Researcher: The binder, a nanobody, covers a surface of a Cohnella adhesin made of several strands, a cysteine-bearing loop and the side of a helix. Both chains are numbered sequentially, with no antibody scheme.

Target: MKISDEAKVILTSALAENDCDCLRVISEAYCCGPELSFELNKRQAHDTATTINGIVVVMDAQTTSKAENITITTNDVGELVMEDAGPSCCS

Starting binder: DVQLQESGGGLVQAGGSLRLSCAASGSTPRFYRMGWWRQAPGKEREFVARIQIYFAPQLADSVKGRFTISIDSAENTLALQMNRLKPEDTAVYYCFARTSGDYWGQGTQVTVSS

In silico complex, binder last:
Amino acid sequence: MKISDEAKVILTSALAENDCDCLRVISEAYCCGPELSFELNKRQAHDTATTINGIVVVMDAQTTSKAENITITTNDVGELVMEDAGPSCCS
Amino acid sequence: DVQLQESGGGLVQAGGSLRLSCAASGSTPRFYRMGWWRQAPGKEREFVARIQIYFAPQLADSVKGRFTISIDSAENTLALQMNRLKPEDTAVYYCFARTSGDYWGQGTQVTVSS
């Protein structure tokens, strides 16, 4: 999983504004949808965290493998987007 | 405690449009993730669209260009505009919201006749 420098700036600001300290990555079980979703959250005692481009990211081992080819970047209006270099779940 | 109620479902001919709404009632916290899922008879519930704070809206590939998701923060309501409907869009549509927990609506039936 990668986080662009532009996304880092936005995430750092958004975490501070919402009194959060991590980006949580969640595996989705639904077919033909995004495999992953993202939340701004507070780290819990049971969380397994890693640091990616200065952002604390929380995900379990199963989610880590699904996120391998994911890059978080920004669109032209400054919203966070998920880019996936791997194949879609419905192909 | 939050309760979600969908509205706007119904029967429509292929090529038509419907607008679904989802209203939250009870103790309404700030939702950082809201969306729509659907389930056709005999199939798994599938993702349709999602809005998250700070993130661009996401839509399933099968509905991109036809469906639009929006939120009215003043009314705390979620909407799904469905255009160019196809018979394969026939399903029960569920509203979803996340804060400290997950909340689901009871669903609204959308039927698209050919």

Modeller: Every structure and every change in binding here is computed, and none is confirmed by measurement. Each design is compared with the baseline, the best so far.

Researcher: In the binder's CDR2, Tyr54 packs against target Ala14 and Leu40 and hydrogen-bonds to Glu17 and Asn18. Ala56 rests on target Glu79, and both make backbone hydrogen bonds with target Leu80. Do Tyr54 to His and Ala56 to Ser weaken or strengthen the grip?

Modeller: They are predicted to weaken it. No reliable pose emerges. Histidine's shorter reach may matter, but either replacement could be responsible.

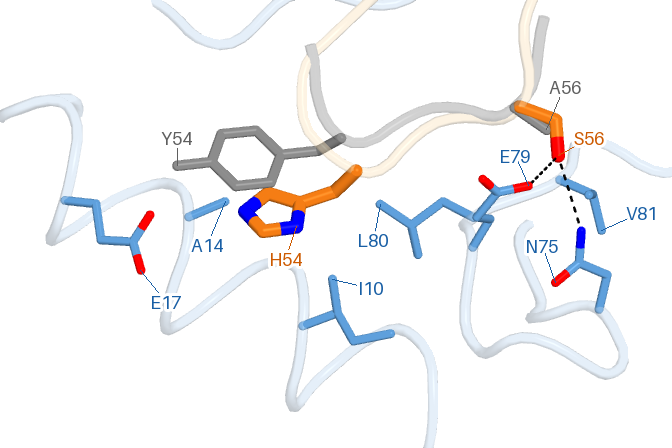
Tyr54 to His and Ala56 to Ser near target Ala14, Glu17 and Leu80, with old side chains gray, new ones orange and target residues blue. Dashes in these pictures mark polar contacts in a single prediction; the description keeps to bonds found in a majority of the models.

Researcher: Explain what Ala56 to Met, beside target Glu79, does alone.

Modeller: It impairs predicted binding, and the pose is uncertain. A long side chain may be awkward where the two backbones meet.

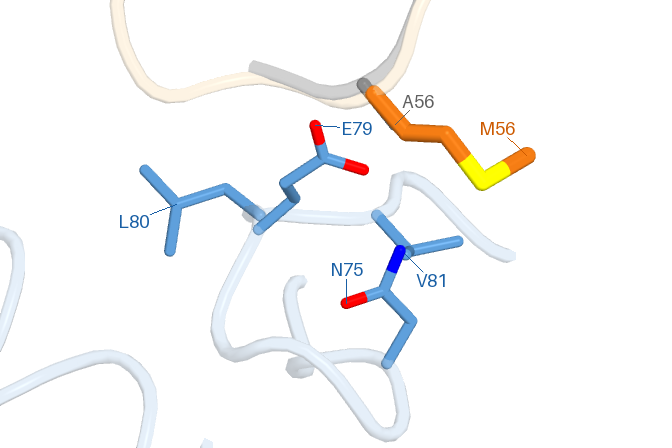
Ala56 to Met near target Glu79, Leu80 and Val81.

Researcher: Binder Arg33, in CDR1, forms a salt bridge with target Glu28 and a hydrogen bond with Ser37. Binder Gln52 hydrogen-bonds to the backbone of target Phe38. Do Arg33 to Asn, Gln52 to Tyr and Ala56 to Met together gain affinity?

Modeller: No, predicted affinity is about unchanged, so the baseline stays. Asn33 and Tyr52 only graze the target, while Met56 keeps the backbone bond and packs against target Glu79 and Val81. Methionine can apparently fit in this company, and its packing may offset the lost polar bonds.

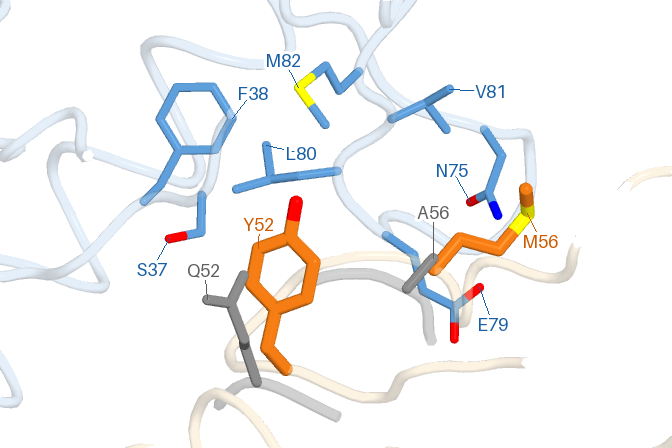
Ala56 to Met and Gln52 to Tyr near target Ser37, Phe38, Glu79 and Val81.

Researcher: Is Gln52 to Val, at that contact with target Phe38, predicted to strengthen or weaken binding?

Modeller: Neither; predicted binding stays about the same, and Gln52 remains. Valine hardly reaches Phe38 and its side chain cannot hydrogen-bond, suggesting that glutamine's bond contributes little.

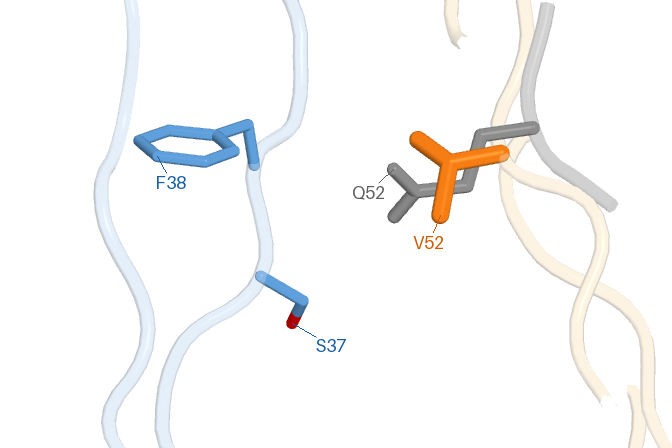
Gln52 to Val near target Ser37 and Phe38.

Researcher: Will Tyr54 to Trp, against the target's helix, let the binder engage more strongly?

Modeller: No, less strongly in the prediction, with no dependable pose. The larger ring may fit poorly by target Ala14 and Leu40, and it lacks tyrosine's hydroxyl.

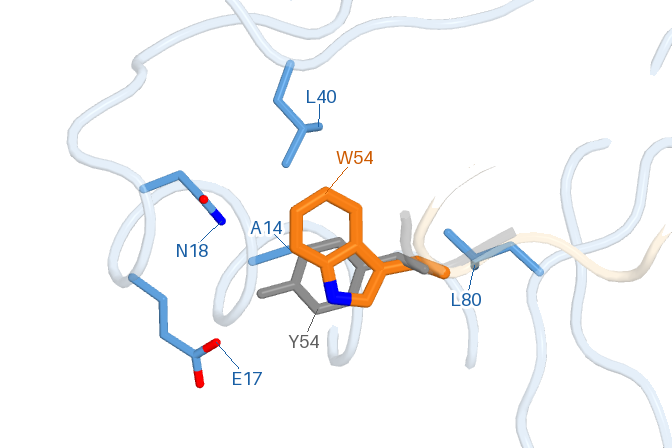
Tyr54 to Trp near target Ala14, Glu17, Asn18 and Leu40.

Researcher: What consequence does Ala56 to Lys have, given alanine's contact with target Glu79?

Modeller: Predicted binding becomes weaker, and the binder has no settled position. Lysine could in principle pair with glutamate, but a nearby opposite charge appears insufficient.

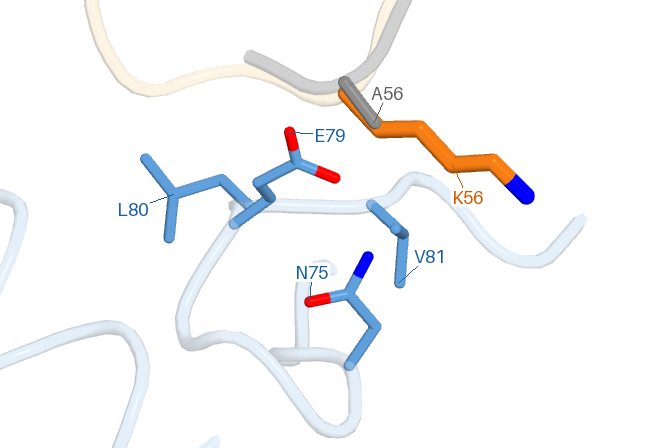
Ala56 to Lys near target Asn75, Glu79 and Val81.

Researcher: Binder Phe55 lies against target Phe38 and Leu80, next to Tyr54 and its helix contacts. Do Tyr54 to Ser and Phe55 to Tyr loosen or tighten the grip?

Modeller: They are expected to loosen it, and the pose is unreliable. Serine removes a packing ring and tyrosine brings a hydroxyl to a hydrophobic patch; either could hurt.

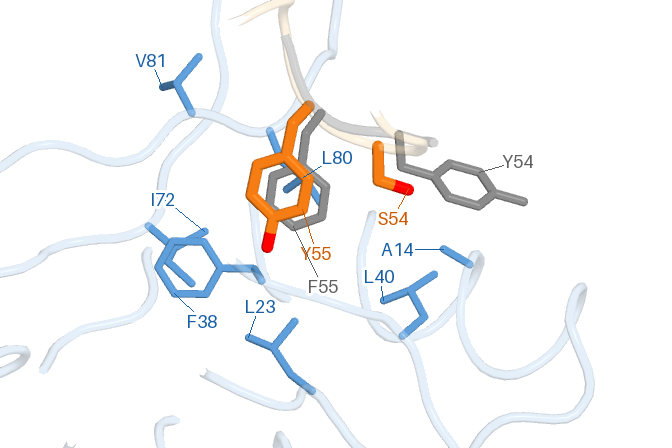
Tyr54 to Ser and Phe55 to Tyr, laid onto the earlier pose, near target Ala14, Phe38, Leu40 and Leu80.

Researcher: Ile53, in CDR2, has no steady contact with the target. Explain what Ile53 to Lys does.

Modeller: It enhances predicted binding and becomes the baseline. Lys53 makes no steady contact either, but binder Arg33 gains packing and a salt bridge with target Glu39. The effect seems indirect, perhaps through loop shape or attraction to an acidic target.

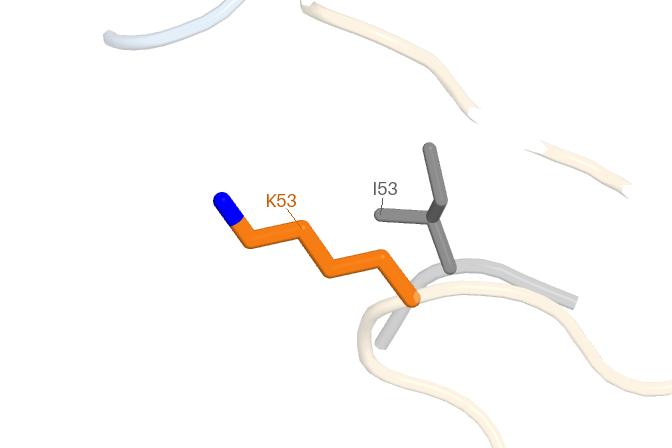
Ile53 to Lys, with no target residue close enough to draw.

Researcher: Arg33 now pairs with target Glu28 and Glu39, while binder Gln58 brushes target Pro34, Leu36 and Met82. Are Arg33 to Leu and Gln58 to Glu a gain in affinity?

Modeller: Yes, predicted affinity improves, and both are carried forward. Neither new residue touches much. However, binder Arg98 switches its salt bridge from target Glu39 to Glu28, which binder Arg50 releases while gaining packing on target Pro34. Binder Gln52 also packs against target Ser37. Thinning a cluster of arginines may let the others settle better, though neither replacement is isolated.

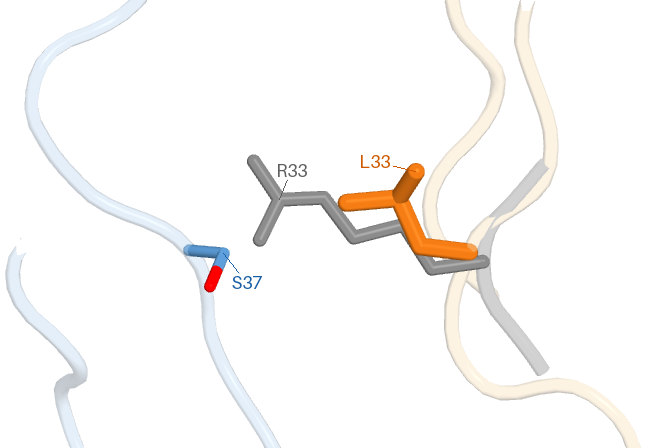
Arg33 to Leu near target Ser37, with the old binder laid onto the new pose.

Researcher: Is Ala56 to Leu, at the contact with target Glu79 and Leu80, predicted to strengthen or weaken binding?

Modeller: Predicted to weaken it. The backbone bond survives and binder Tyr54 gains packing on Leu80, but leucine leans on target Val81 instead of Glu79. Its branched bulk may strain the fit.

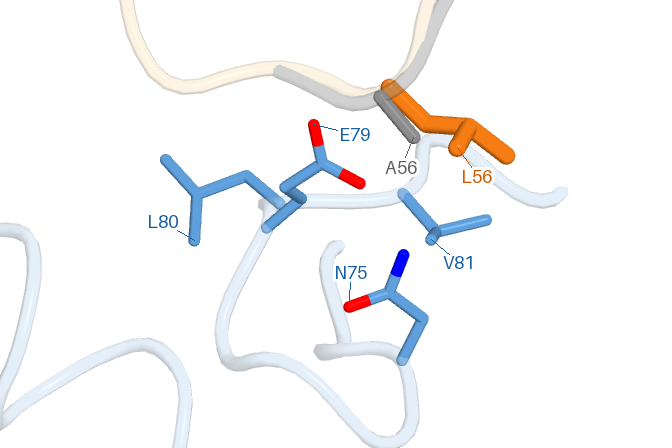
Ala56 to Leu near target Glu79, Leu80 and Val81.

Researcher: Binder Tyr32 packs against target Glu39, Phe55 against Phe38 and Leu80, and Glu58 skims Pro34 and Met82. Will Tyr32 to Arg, Phe55 to Ile and Glu58 to Asp give stronger engagement?

Modeller: No, predicted engagement is far weaker. Arg32 gains a salt bridge with Glu39, Ile55 keeps the same partners and Asp58 skims only Pro34, but binder Gln52 and Arg98 lose contacts with target Ser37. Isoleucine may fill the patch less well than a ring, though the three effects cannot be separated.

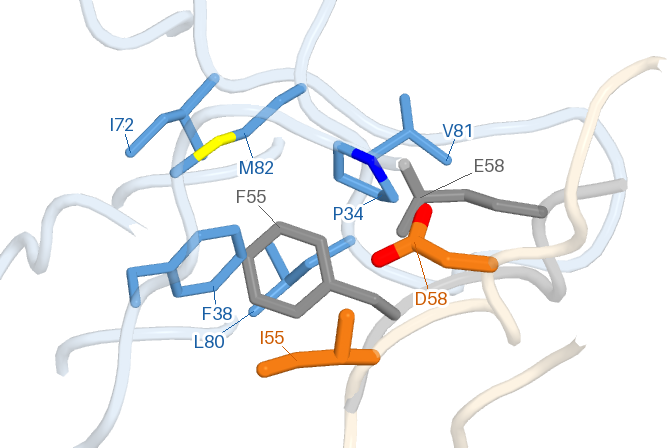
Phe55 to Ile and Glu58 to Asp near target Pro34, Phe38, Leu80 and Met82.

Researcher: In this baseline, Tyr54 hydrogen-bonds to target Asn18 and Phe55 covers target Phe38 and Leu80. What consequence do Tyr54 to Phe and Phe55 to Tyr have?

Modeller: Predicted binding becomes much weaker. Both rings keep their packing, but the Asn18 bond disappears, and binder Gln52 loses its hold on target Ser37 and Phe38. Moving a hydroxyl from a polar partner to nonpolar surroundings could cost at both positions.

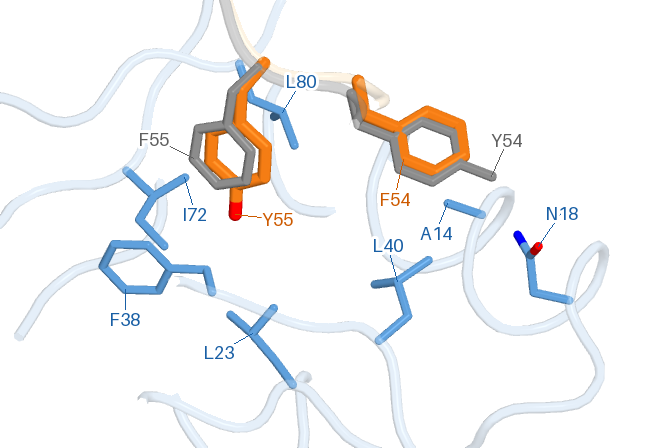
Tyr54 to Phe and Phe55 to Tyr near target Asn18, Phe38 and Leu80.

Researcher: Binder Pro29 has no steady contact, Tyr32 rests on target Glu39, and Gln52 touches target Ser37 and bonds to Phe38's backbone. Do Pro29 to Asp, Tyr32 to Asn and Gln52 to Met weaken or strengthen the grip?

Modeller: They strengthen it in the prediction, giving a new baseline. Asp29 makes no steady contact, Asn32 still packs on Glu39, and Met52 packs on both Ser37 and Phe38. Binder Arg30 loses its hydrogen bond to target Asn18. Flexible, nonpolar methionine plausibly suits the surface by Phe38, but the gain belongs to the trio.

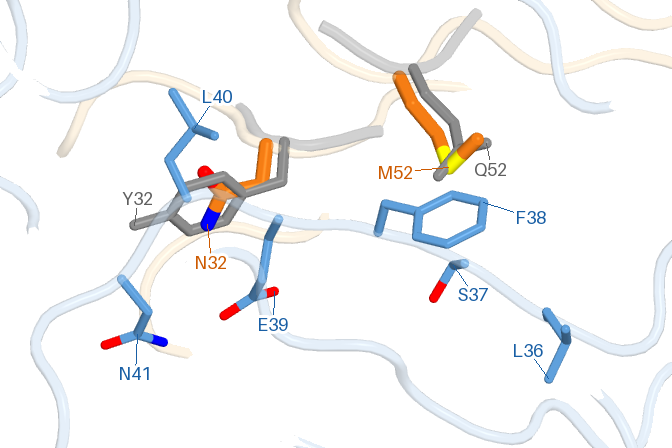
Gln52 to Met and Tyr32 to Asn near target Ser37, Phe38 and Glu39.

Researcher: Asn32 sits on target Glu39, and Phe55 here contacts target Phe38, Ile72 and Leu80. Explain what Asn32 to Ser and Phe55 to Pro do.

Modeller: They severely impair predicted binding, leaving no trustworthy pose. Proline removes the aromatic ring and constrains the backbone between two residues bonded to Leu80, a likely cause, although serine may contribute.

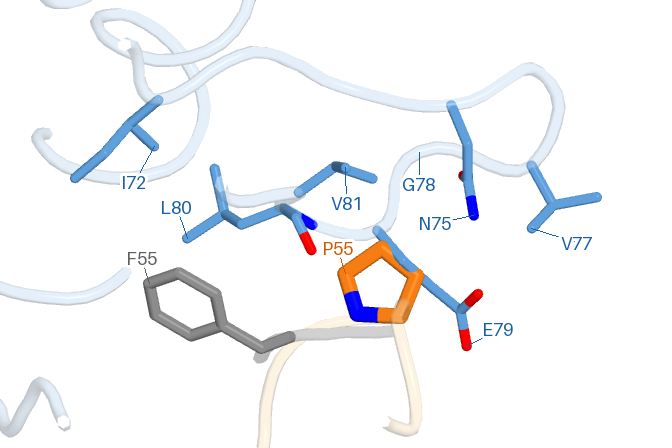
Phe55 to Pro, laid onto the earlier pose, near target Ile72, Glu79 and Leu80.

Researcher: Thr99, in CDR3, has no steady target contact. Is Thr99 to Asp a gain-of-affinity replacement?

Modeller: Yes, computed affinity improves, and Asp99 joins the baseline. It makes no steady contact either, and binder Lys53 loses a hydrogen bond to target Asn18 that it had in the previous baseline. The contacts do not explain this gain.

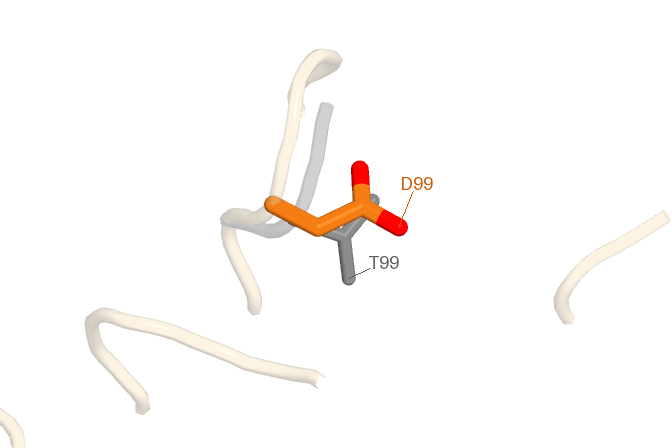
Thr99 to Asp, with no target residue close enough to draw.

Researcher: Tyr54 holds the target's helix, Phe55 its Phe38 and Leu80, and Glu58 lightly touches its Pro34 and Met82. Are Tyr54 to Thr, Phe55 to Ile and Glu58 to Asp predicted to strengthen or weaken binding?

Modeller: Predicted to weaken it greatly, with no clear pose. Exchanging both rings for smaller, branched side chains probably strips away central packing, though no single replacement can be blamed.

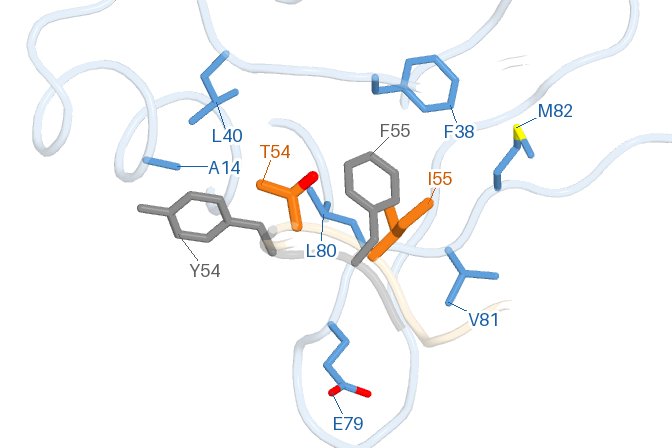
Tyr54 to Thr and Phe55 to Ile, laid onto the earlier pose, near target Ala14, Phe38, Leu40 and Leu80.

Researcher: Met52 packs against target Ser37 and Phe38, while binder Arg98 pairs with target Glu28 and hydrogen-bonds to Ser37. Will Met52 to Leu and Arg98 to Trp let the binder engage more strongly?

Modeller: No, much less strongly in the model. Leu52 loses Phe38, and Trp98 trades both polar bonds for packing on target Ile26 and Glu39. Binder Arg50 gains a hydrogen bond to Ser37, but that apparently cannot make up for the lost salt bridge and shorter reach together.

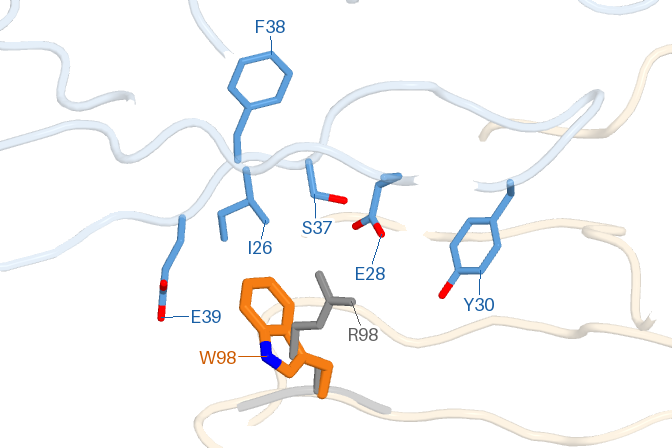
Arg98 to Trp near target Ile26, Glu28, Ser37 and Glu39.

Researcher: What consequence does Phe55 to Thr have, at the contact with target Phe38 and Leu80?

Modeller: Predicted binding becomes weaker. Threonine touches both residues, and binder Asn32 gains a hydrogen bond to target Glu39 while Tyr54 gains packing on Leu80. Binder Arg98, though, loses its bond to target Ser37. A small polar side chain probably covers this hydrophobic patch less well.

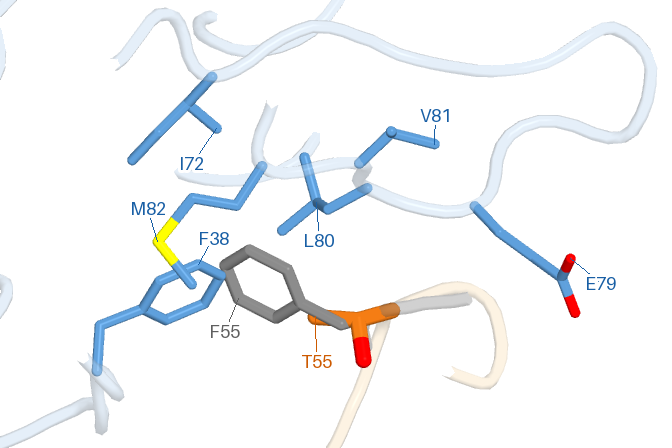
Phe55 to Thr near target Phe38, Ile72 and Leu80.

Researcher: Which design comes out best overall?

Modeller: The one carrying Asp29, Asn32, Leu33, Met52, Lys53, Glu58 and Asp99. It is predicted to bind far better than the starting binder, with a confidently modelled interface.

Its sequence: DVQLQESGGGLVQAGGSLRLSCAASGSTDRFNLMGWWRQAPGKEREFVARIMKYFAPELADSVKGRFTISIDSAENTLALQMNRLKPEDTAVYYCFARDSGDYWGQGTQVTVSS

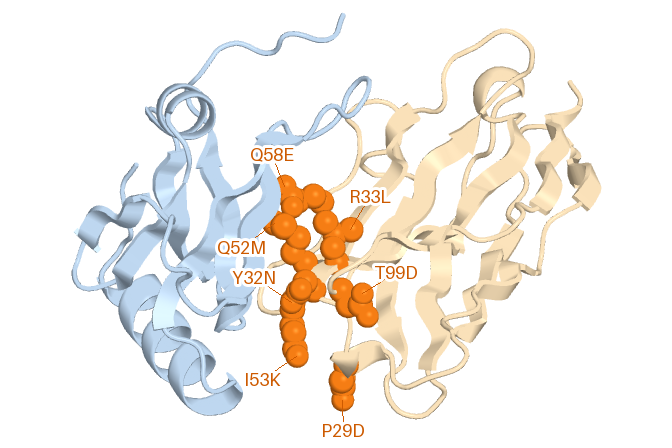
The whole final complex, with the target pale blue, the binder pale orange and side chains that differ from the start as orange spheres.

Researcher: What does this target want from a binder?

Modeller: The predictions favor a CDR2 whose backbone bonds to target Leu80 through positions 54 and 56. They favor tyrosine at 54, packing on target Ala14 and Leu40 and bonding to Asn18, phenylalanine at 55 over target Phe38 and Leu80, and a small alanine at 56. Every design altering 54 or 55 fares worse, and larger residues at 56 bring no gain.

Around that core, the favored design has flexible Met52 on target Ser37 and Phe38, Asn32 on Glu39, Arg50 along Pro34 to Ser37, and positively charged Arg98 paired with Glu28. Its framework residues Trp37, Glu46 and Phe47 cover the target loop from Tyr30 to Pro34, though they go untested. Lys53 and Asp99 help in the predictions without steady contacts of their own.

Avoid disturbing the two CDR2 rings, enlarging Ala56 alone, or giving up Met52 and Arg98 together. Avoid also choosing residues just to add salt bridges: predicted binding improves in a design that drops those of Arg33 and falls sharply in one that adds a bridge at position 32.